The target was a BolA family transcriptional regulator from Alphaproteobacteria, possibly a single domain of it: MLKAQRIEEALKKVFQESSIDIVNDSEAHRGHAGYTDGETHFKVSIKSSKFSGMSRLQKHRCVHEALGPKLLSEIHALELQLTED

The starting binder was an antibody Fv: VH: QVQLVESGGGVVRPGRSLRLSCAASGFTFSSYDMNWVRQAPGKGLEWVAYIKYDGSEKYYRDSVKGRFTISRDDSKNTLYLQMNSLRTEDTAVYYCARLFVISDDSGHRAYIMQVWGLGTTVTVSS VL: DIVMTQSPLSLSVTPGEPASISCRSSQSIDSDDSITGVDWYLQKPGHSPQLLIYLTSLRASGVPDRFSGSGSGTEYTLKISRVEAEDVGVYYCMQQHGNRFTFGQGTKLEIK

In silico complex, binder last:
Amino acid sequence: MLKAQRIEEALKKVFQESSIDIVNDSEAHRGHAGYTDGETHFKVSIKSSKFSGMSRLQKHRCVHEALGPKLLSEIHALELQLTED
Amino acid sequence: QVQLVESGGGVVRPGRSLRLSCAASGFTFSSYDMNWVRQAPGKGLEWVAYIKYDGSEKYYRDSVKGRFTISRDDSKNTLYLQMNSLRTEDTAVYYCARLFVISDDSGHRAYIMQVWGLGTTVTVSS
Amino acid sequence: DIVMTQSPLSLSVTPGEPASISCRSSQSIDSDDSITGVDWYLQKPGHSPQLLIYLTSLRASGVPDRFSGSGSGTEYTLKISRVEAEDVGVYYCMQQHGNRFTFGQGTKLEIK
């Protein structure tokens, strides 16, 4: 299963009825030294009422909790766009 | 298995140079930002230098700026620290660390040192 | 520059009992302009540091749930609910600001 699908499944369990968009951004971060892991950099956009009253850091922690440490250990970078509905 | 192995440490007199290497294996080295962190004998951890995955950004602690140069050779999966004009206060175990990068669309960034190397010892003494 | 001050610097704990380590920053680090928080590392005797907690409260992969982190503003805490023999080592808090990384001076945890 692709990491983008695993990310989406994990986020949907927590951010039900929310707008979730996931982009594999690994090609934009590719080094010049040959074959790359094509699943290292992800951009995740979430619009959710769950973010109400949260600081920027709290929103990031909420997403990291939803993904879990195992999935996070398998990617290199995570760019988040997290907005309240 | 993800691994980072440092080498190139040794005993040198003040004013001399050393080049440290950090050999990476088990992951796509060219995709990762990296740090050097050091630890003086009996002391705590101290950040030394940062390099972006593409080499376009480098940052140094003030006390080494102008003397140390971080670099990378992605074809050899190796991170380097060139240490010039060494001083006794540079005596430490030097670790490399692989970073996980967190960012947002407003330009905020956080770097998490997830994987650490084994360390290599540098001793600068008369 | 931000200074991170840990207390206590040394801690001796009976196995099975809780432990708490504090880290105070010279400036608030969880402002609206930040997504960093505080990270915690353990260096076991003779080993490299390992990540325990990042973004103040998130456990790294493989870290037991007896470890927890909390805090905001200038005050941050690492707690171990039941200390085990394998928890021996030196604990460091760390923050990042302005493209710089700053560690606390460390807290040595020993078993009594």

The site comprised a helical face carrying R56, H60, R61 and H64, the loop residues I75 and H76, and the strand from A77 to Q81. The VH CDR3 loop paired with that strand through backbone hydrogen bonds, while VL covered the helix. Numbering is sequential along each chain; binder residues are marked VH or VL, and unmarked residues belong to the target. All structures, and the binding effects inferred from them, were computed rather than measured. Each round modified the best design so far, called the baseline.

Round 1 combined VH D104→L with VL L58→V and was predicted to bind far worse. VH D104 had formed a salt bridge with R56, and VL L58 had rested against R61, H64 and E65. The variant could not be placed reliably on the target, so loss of the charge pair was only a plausible cause.

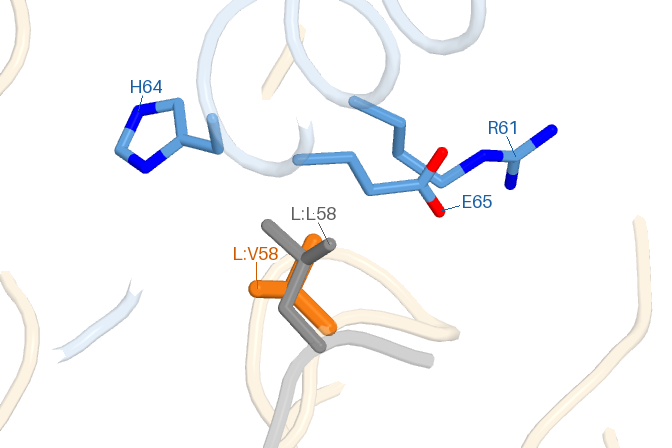
VL L58→V beside R61, H64 and E65, with the old side chain gray, the new one orange and target residues blue. The close-ups each come from a single predicted structure, whose polar contacts are dashed; only those that persist from model to model count as bonds in the text.

In round 2, VH Y53→I and VL L58→F were predicted to be harmless, and the baseline stood. Isoleucine still touched H29, and phenylalanine still covered R61, H64 and E65. Both positions seemed to accept other hydrophobic shapes, although VH F100 and VL Y54 lost contact with H64.

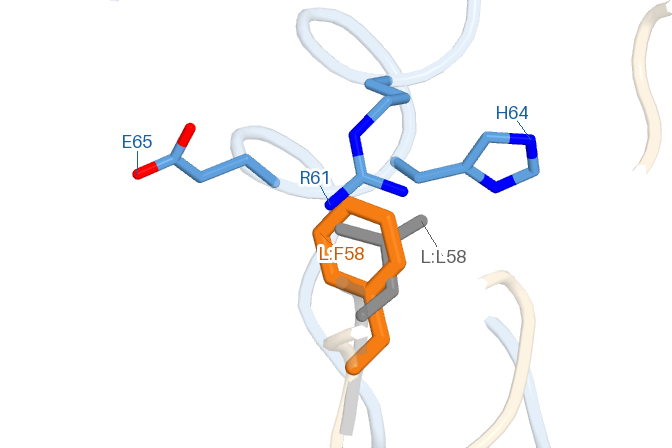
VL L58→F with target R61, H64 and E65.

VH S30→W and VH Y32→F, in round 3, left predicted binding about the same and were not kept. Tryptophan spread over H29, H32, G34 and Y35, a region serine had only grazed, while phenylalanine preserved the contact with H76. Covering more of this edge apparently added little.

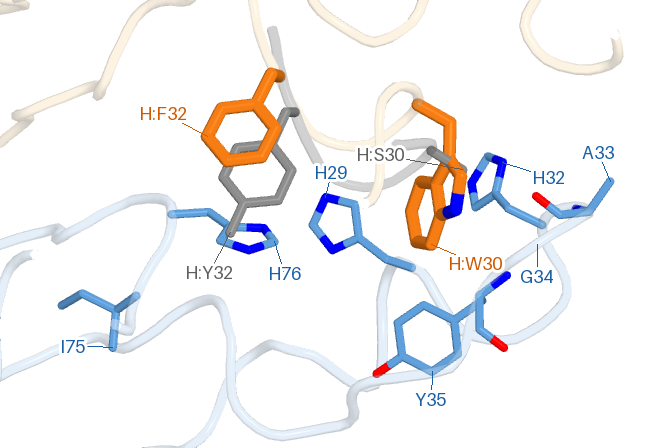
VH S30→W and VH Y32→F with target H29, H32, Y35 and H76.

Round 4 introduced VH S31→A and VH Y53→R, which came out level in the prediction and were set aside. Arginine retained tyrosine's contact with H29, hydrogen-bonded to its backbone and reached H41, without evident benefit. Alanine, like serine, stayed at the fringe of the interface.

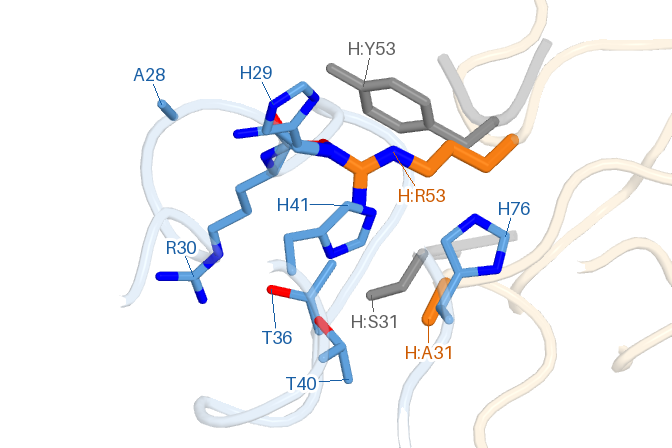
VH Y53→R and VH S31→A with target H29, T40, H41 and H76.

With VL S31→D and VL T56→I, round 5 outperformed the baseline in silico. Where serine had made no lasting contact, aspartate lay against S55 and L57 and formed backbone hydrogen bonds with R56 and L57. An acidic residue may suit the start of this basic helix. VL position 56 remained marginal, but the swaps were not separated, and both were carried forward.

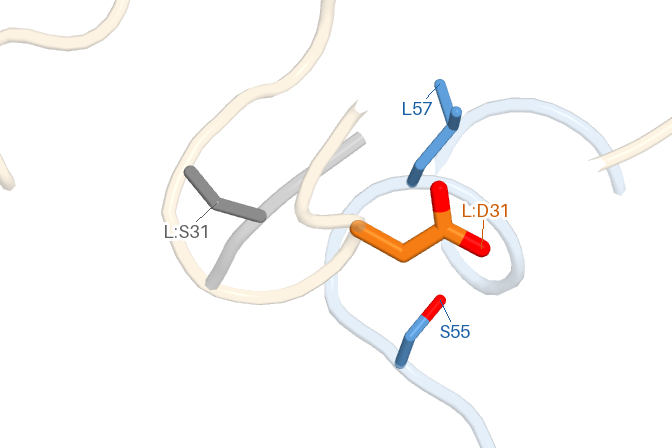
VL S31→D with target S55 and L57.

Round 6, VH Y53→L with VH D104→E, gave a poorer predicted binder. Glutamate kept the charge but lost the R56 salt bridge, instead pairing its backbone with L78 and L80 and lying close to the like-charged E79. Its extra length may have shifted the loop along the strand. Leucine also lost tyrosine's faint contact with H29.

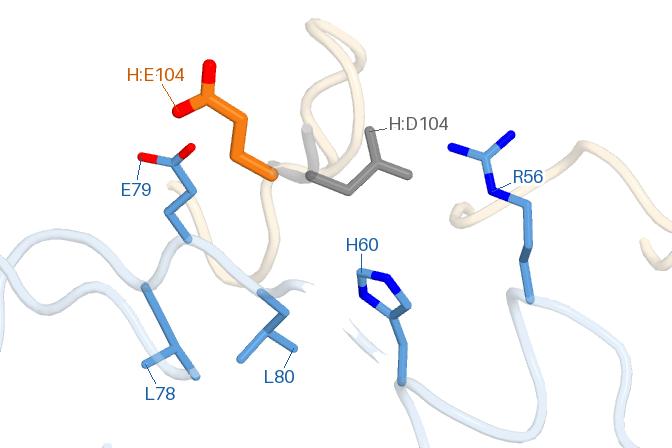
VH D104→E with target R56, L78, E79 and L80.

VL I29→V and VL I35→V made no appreciable difference to the prediction in round 7 and were not retained. VL position 29 had no persistent target contact in either form. At VL position 35, valine met R56 and H60 as isoleucine had, suggesting that the extra methyl group was dispensable.

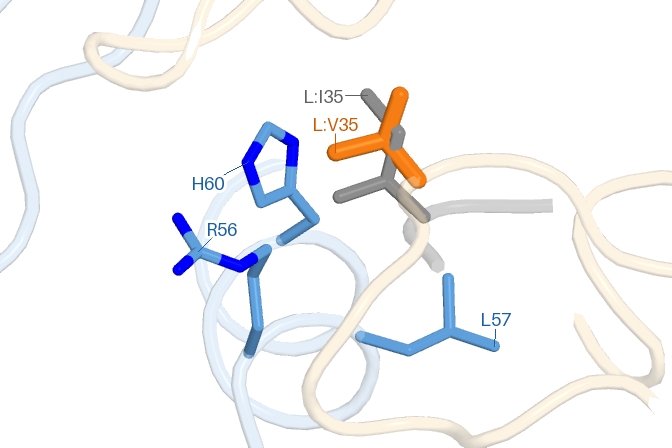
VL I35→V with target R56, L57 and H60.

Round 8 paired the reversion VL D31→S with VL I35→V and came out behind in the prediction. Serine gave up the backbone bonds to R56 and L57 and only brushed that region, whereas valine again held R56 and H60. Because the valine had just been tolerated, the reversion was the likelier cause.

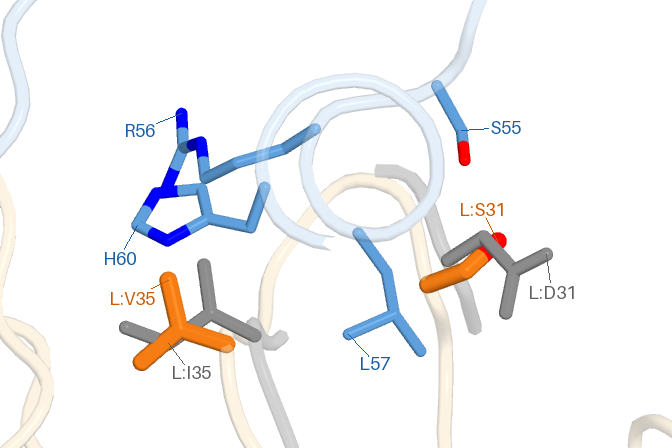
VL I35→V and VL D31→S with target S55, R56, L57 and H60.

In round 9, VL Y54→R and VL L58→V were predicted to be helpful, and both entered the baseline. Arginine, at a framework position, kept tyrosine's hydrogen bond and packing with H64 and also reached L72, whose backbone gained a bond from VH Q114. Valine retained H64 and E65 but lost R61. Arginine's longer reach offered a possible explanation, though neither swap was tested alone.

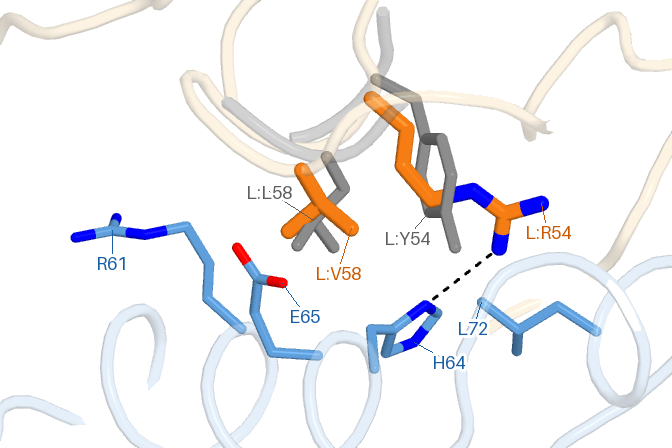
VL L58→V and VL Y54→R with target R61, H64, E65 and L72.

VH S31→D and VH D104→Q, in round 10, underperformed severely in silico. Neutral glutamine lost the R56 salt bridge and, like glutamate earlier, settled against E79 with its backbone bonded to L78 and L80. VH positions 31 and 101 both lost hydrogen bonds to H76. The recurring shift suggested that VH D104 helped hold the loop in register.

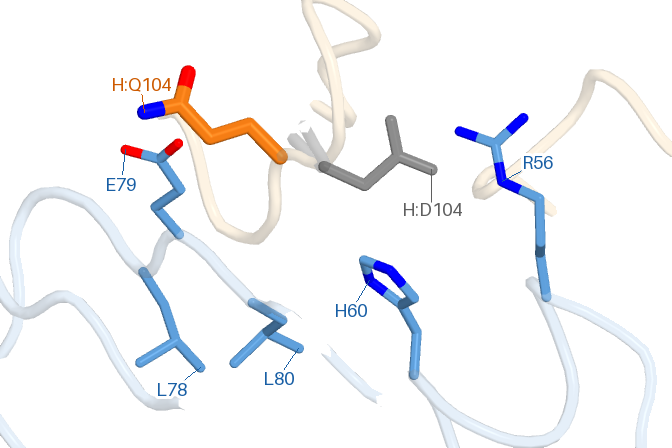
VH D104→Q with target R56, L78, E79 and L80.

Round 11 tested VH H108→K with VL D31→S and was predicted to bind about as well as the baseline, which stayed. The histidine's packing against R56 disappeared, as did the aspartate's backbone bonds to R56 and L57. A new salt bridge from VH D105 to R56 may have compensated, which could explain the contrast with round 8.

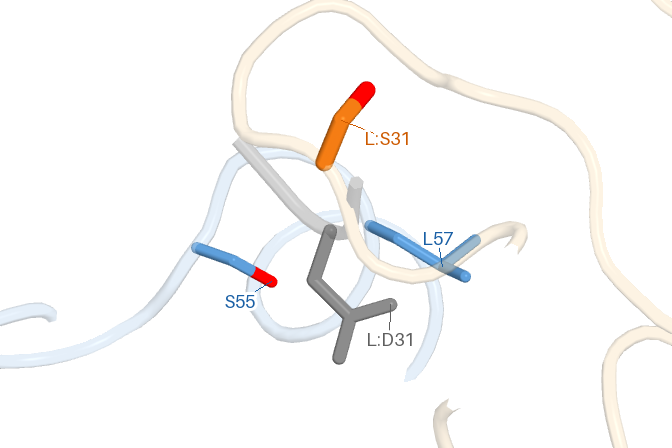
VL D31→S with target S55 and L57.

The swaps of round 12, VH Y32→K and VH F100→Y, were neutral in silico and were not adopted. Lysine stayed against H76 and added a hydrogen bond. Tyrosine occupied much of phenylalanine's patch and hydrogen-bonded to H64, but VL R54 lost its hold on that histidine, so gains and losses may have cancelled.

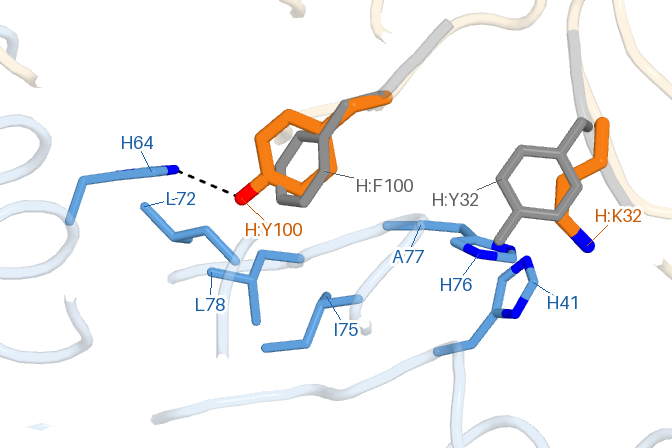
VH F100→Y and VH Y32→K with target H64, I75, H76 and L78.

Round 13 brought VH F100→N and VH S106→D, and the design was predicted to bind worse. The ring's packing against H64, L72, I75, H76 and L78 gave way to a hydrogen bond with the I75 backbone. Aspartate formed a salt bridge with R56, which serine had scarcely reached, but this apparently could not offset uncovering a largely hydrophobic patch.

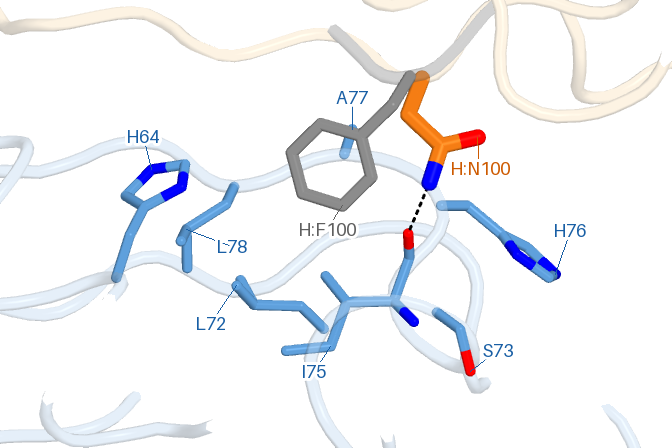
VH F100→N with target H64, L72, I75, H76 and L78.

With VH S103→D and VL L55→W, round 14 fell far behind in the prediction. Serine had paired its backbone with L78 and L80, and leucine had sat against R61 and H64. No dependable arrangement of the new complex emerged. Repulsion from E79 and crowding by tryptophan were both conceivable, but there were no contacts to decide between them.

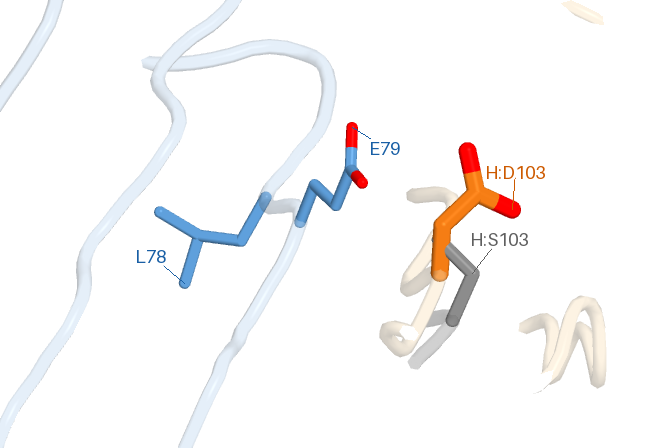
VH S103→D with target L78 and E79.

In round 15, VH Y53→E and VH I102→T produced a better predicted binder, which became the baseline. Threonine preserved isoleucine's packing against H64 and added hydrogen bonds to H60 and H64, as a small branched side chain with a hydroxyl can. Glutamate touched H29 and bonded to H41, where tyrosine had by then lost steady contact, and VH D33 engaged H76. Either swap, or both, may have helped by giving histidines polar partners.

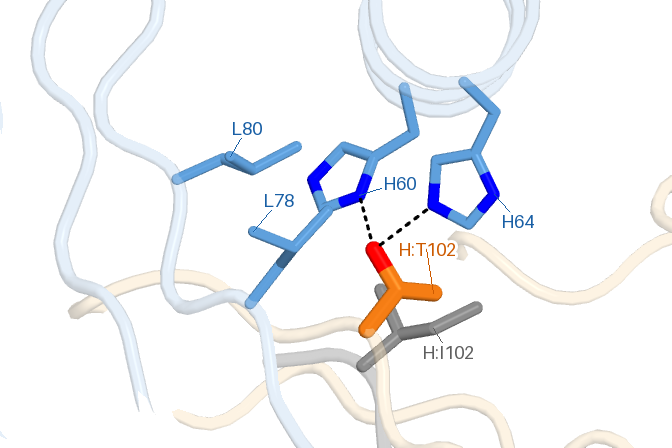
VH I102→T with target H60, H64, L78 and L80.

Round 16 revisited VH D104→L and VL I35→V, which together underperformed in silico. Leucine lay against R56, H60, L80 and L82 but could not form the salt bridge. Valine kept H60 and lost R56, as VH H108 also lost R56. Added hydrophobic contact thus seemed a poor substitute for pairing with that arginine's charge.

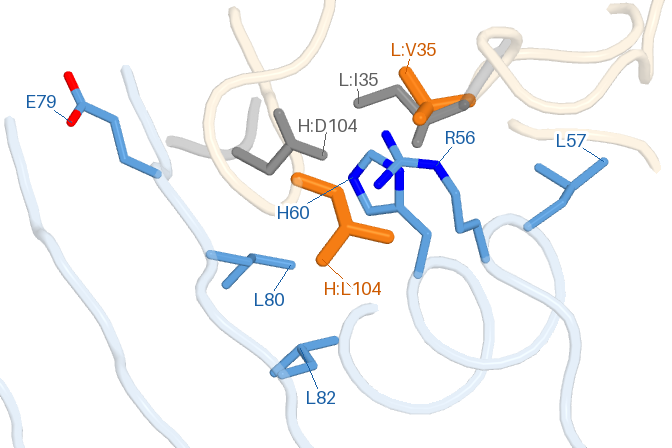
VH D104→L and VL I35→V with target R56, H60, L80 and L82.

VL D31→Q and VL R54→I made round 17 a much poorer predicted binder. Aspartate had touched only S55 in this baseline, whereas glutamine bonded to S55 and to the backbone of R56 and L57. Isoleucine, however, hardly reached H64, forfeiting arginine's hydrogen bond there and its contact with L72. That loss was the more probable cause.

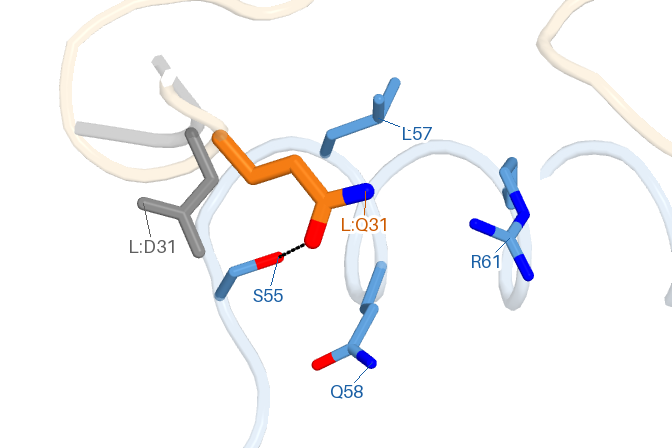
VL D31→Q with target S55, L57, Q58 and R61.

In round 18, VH S31→D and VL D31→V were predicted to be harmless but did not displace the baseline. The new VH aspartate kept serine's contact with T40, added a hydrogen bond to it and reached H41, while valine lost S55. Either these changes balanced or neither position mattered much in this setting.

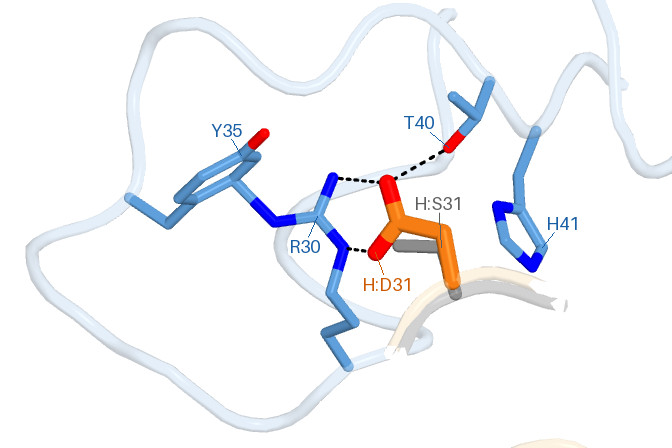
VH S31→D with target R30, Y35, T40 and H41.

The best design overall was that of round 15, carrying VH Y53→E and VH I102→T together with VL S31→D, VL Y54→R, VL T56→I and VL L58→V. Its interface was modelled with confidence, and it was predicted to bind far better than the starting Fv.

Its sequence was: VH: QVQLVESGGGVVRPGRSLRLSCAASGFTFSSYDMNWVRQAPGKGLEWVAYIKEDGSEKYYRDSVKGRFTISRDDSKNTLYLQMNSLRTEDTAVYYCARLFVTSDDSGHRAYIMQVWGLGTTVTVSS VL: DIVMTQSPLSLSVTPGEPASISCRSSQSIDDDDSITGVDWYLQKPGHSPQLLIRLISVRASGVPDRFSGSGSGTEYTLKISRVEAEDVGVYYCMQQHGNRFTFGQGTKLEIK

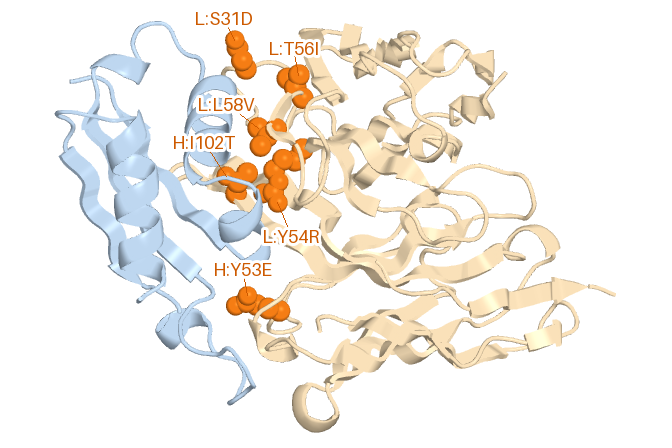
The whole final complex, with the target pale blue, the binder pale orange and side chains that differ from the start as orange spheres.

Taken together, the predictions favored a binder that paired the backbone of VH V101 and VH S103 with H76, L78 and L80 and secured that segment at both ends. At one end, VH position 100 suited an aromatic ring, phenylalanine or tyrosine, over the patch around I75 and L78. At the other, VH position 104 suited an aspartate facing R56; every design that replaced it came out behind, even with glutamate. Around H60 and H64, the preferred side chains combined packing with hydrogen bonding, namely threonine at VH position 102 and arginine at VL position 54. Hydrophobic residues at VL positions 35, 55 and 58 covered more of the helix. VH E53 and VL D31 each arrived in a favorable pair, although both positions tolerated alternatives in some settings.

The predictions argued against a small polar residue at VH position 100, a short hydrophobic one at VL position 54, and an acid at VH position 103 combined with a bulky ring at VL position 55. Because the swaps came in pairs, these assignments remained inferences. Extra contacts alone did not reliably improve predicted binding, and the favored designs added them while preserving the strand pairing, the aromatic packing and the salt bridge to R56.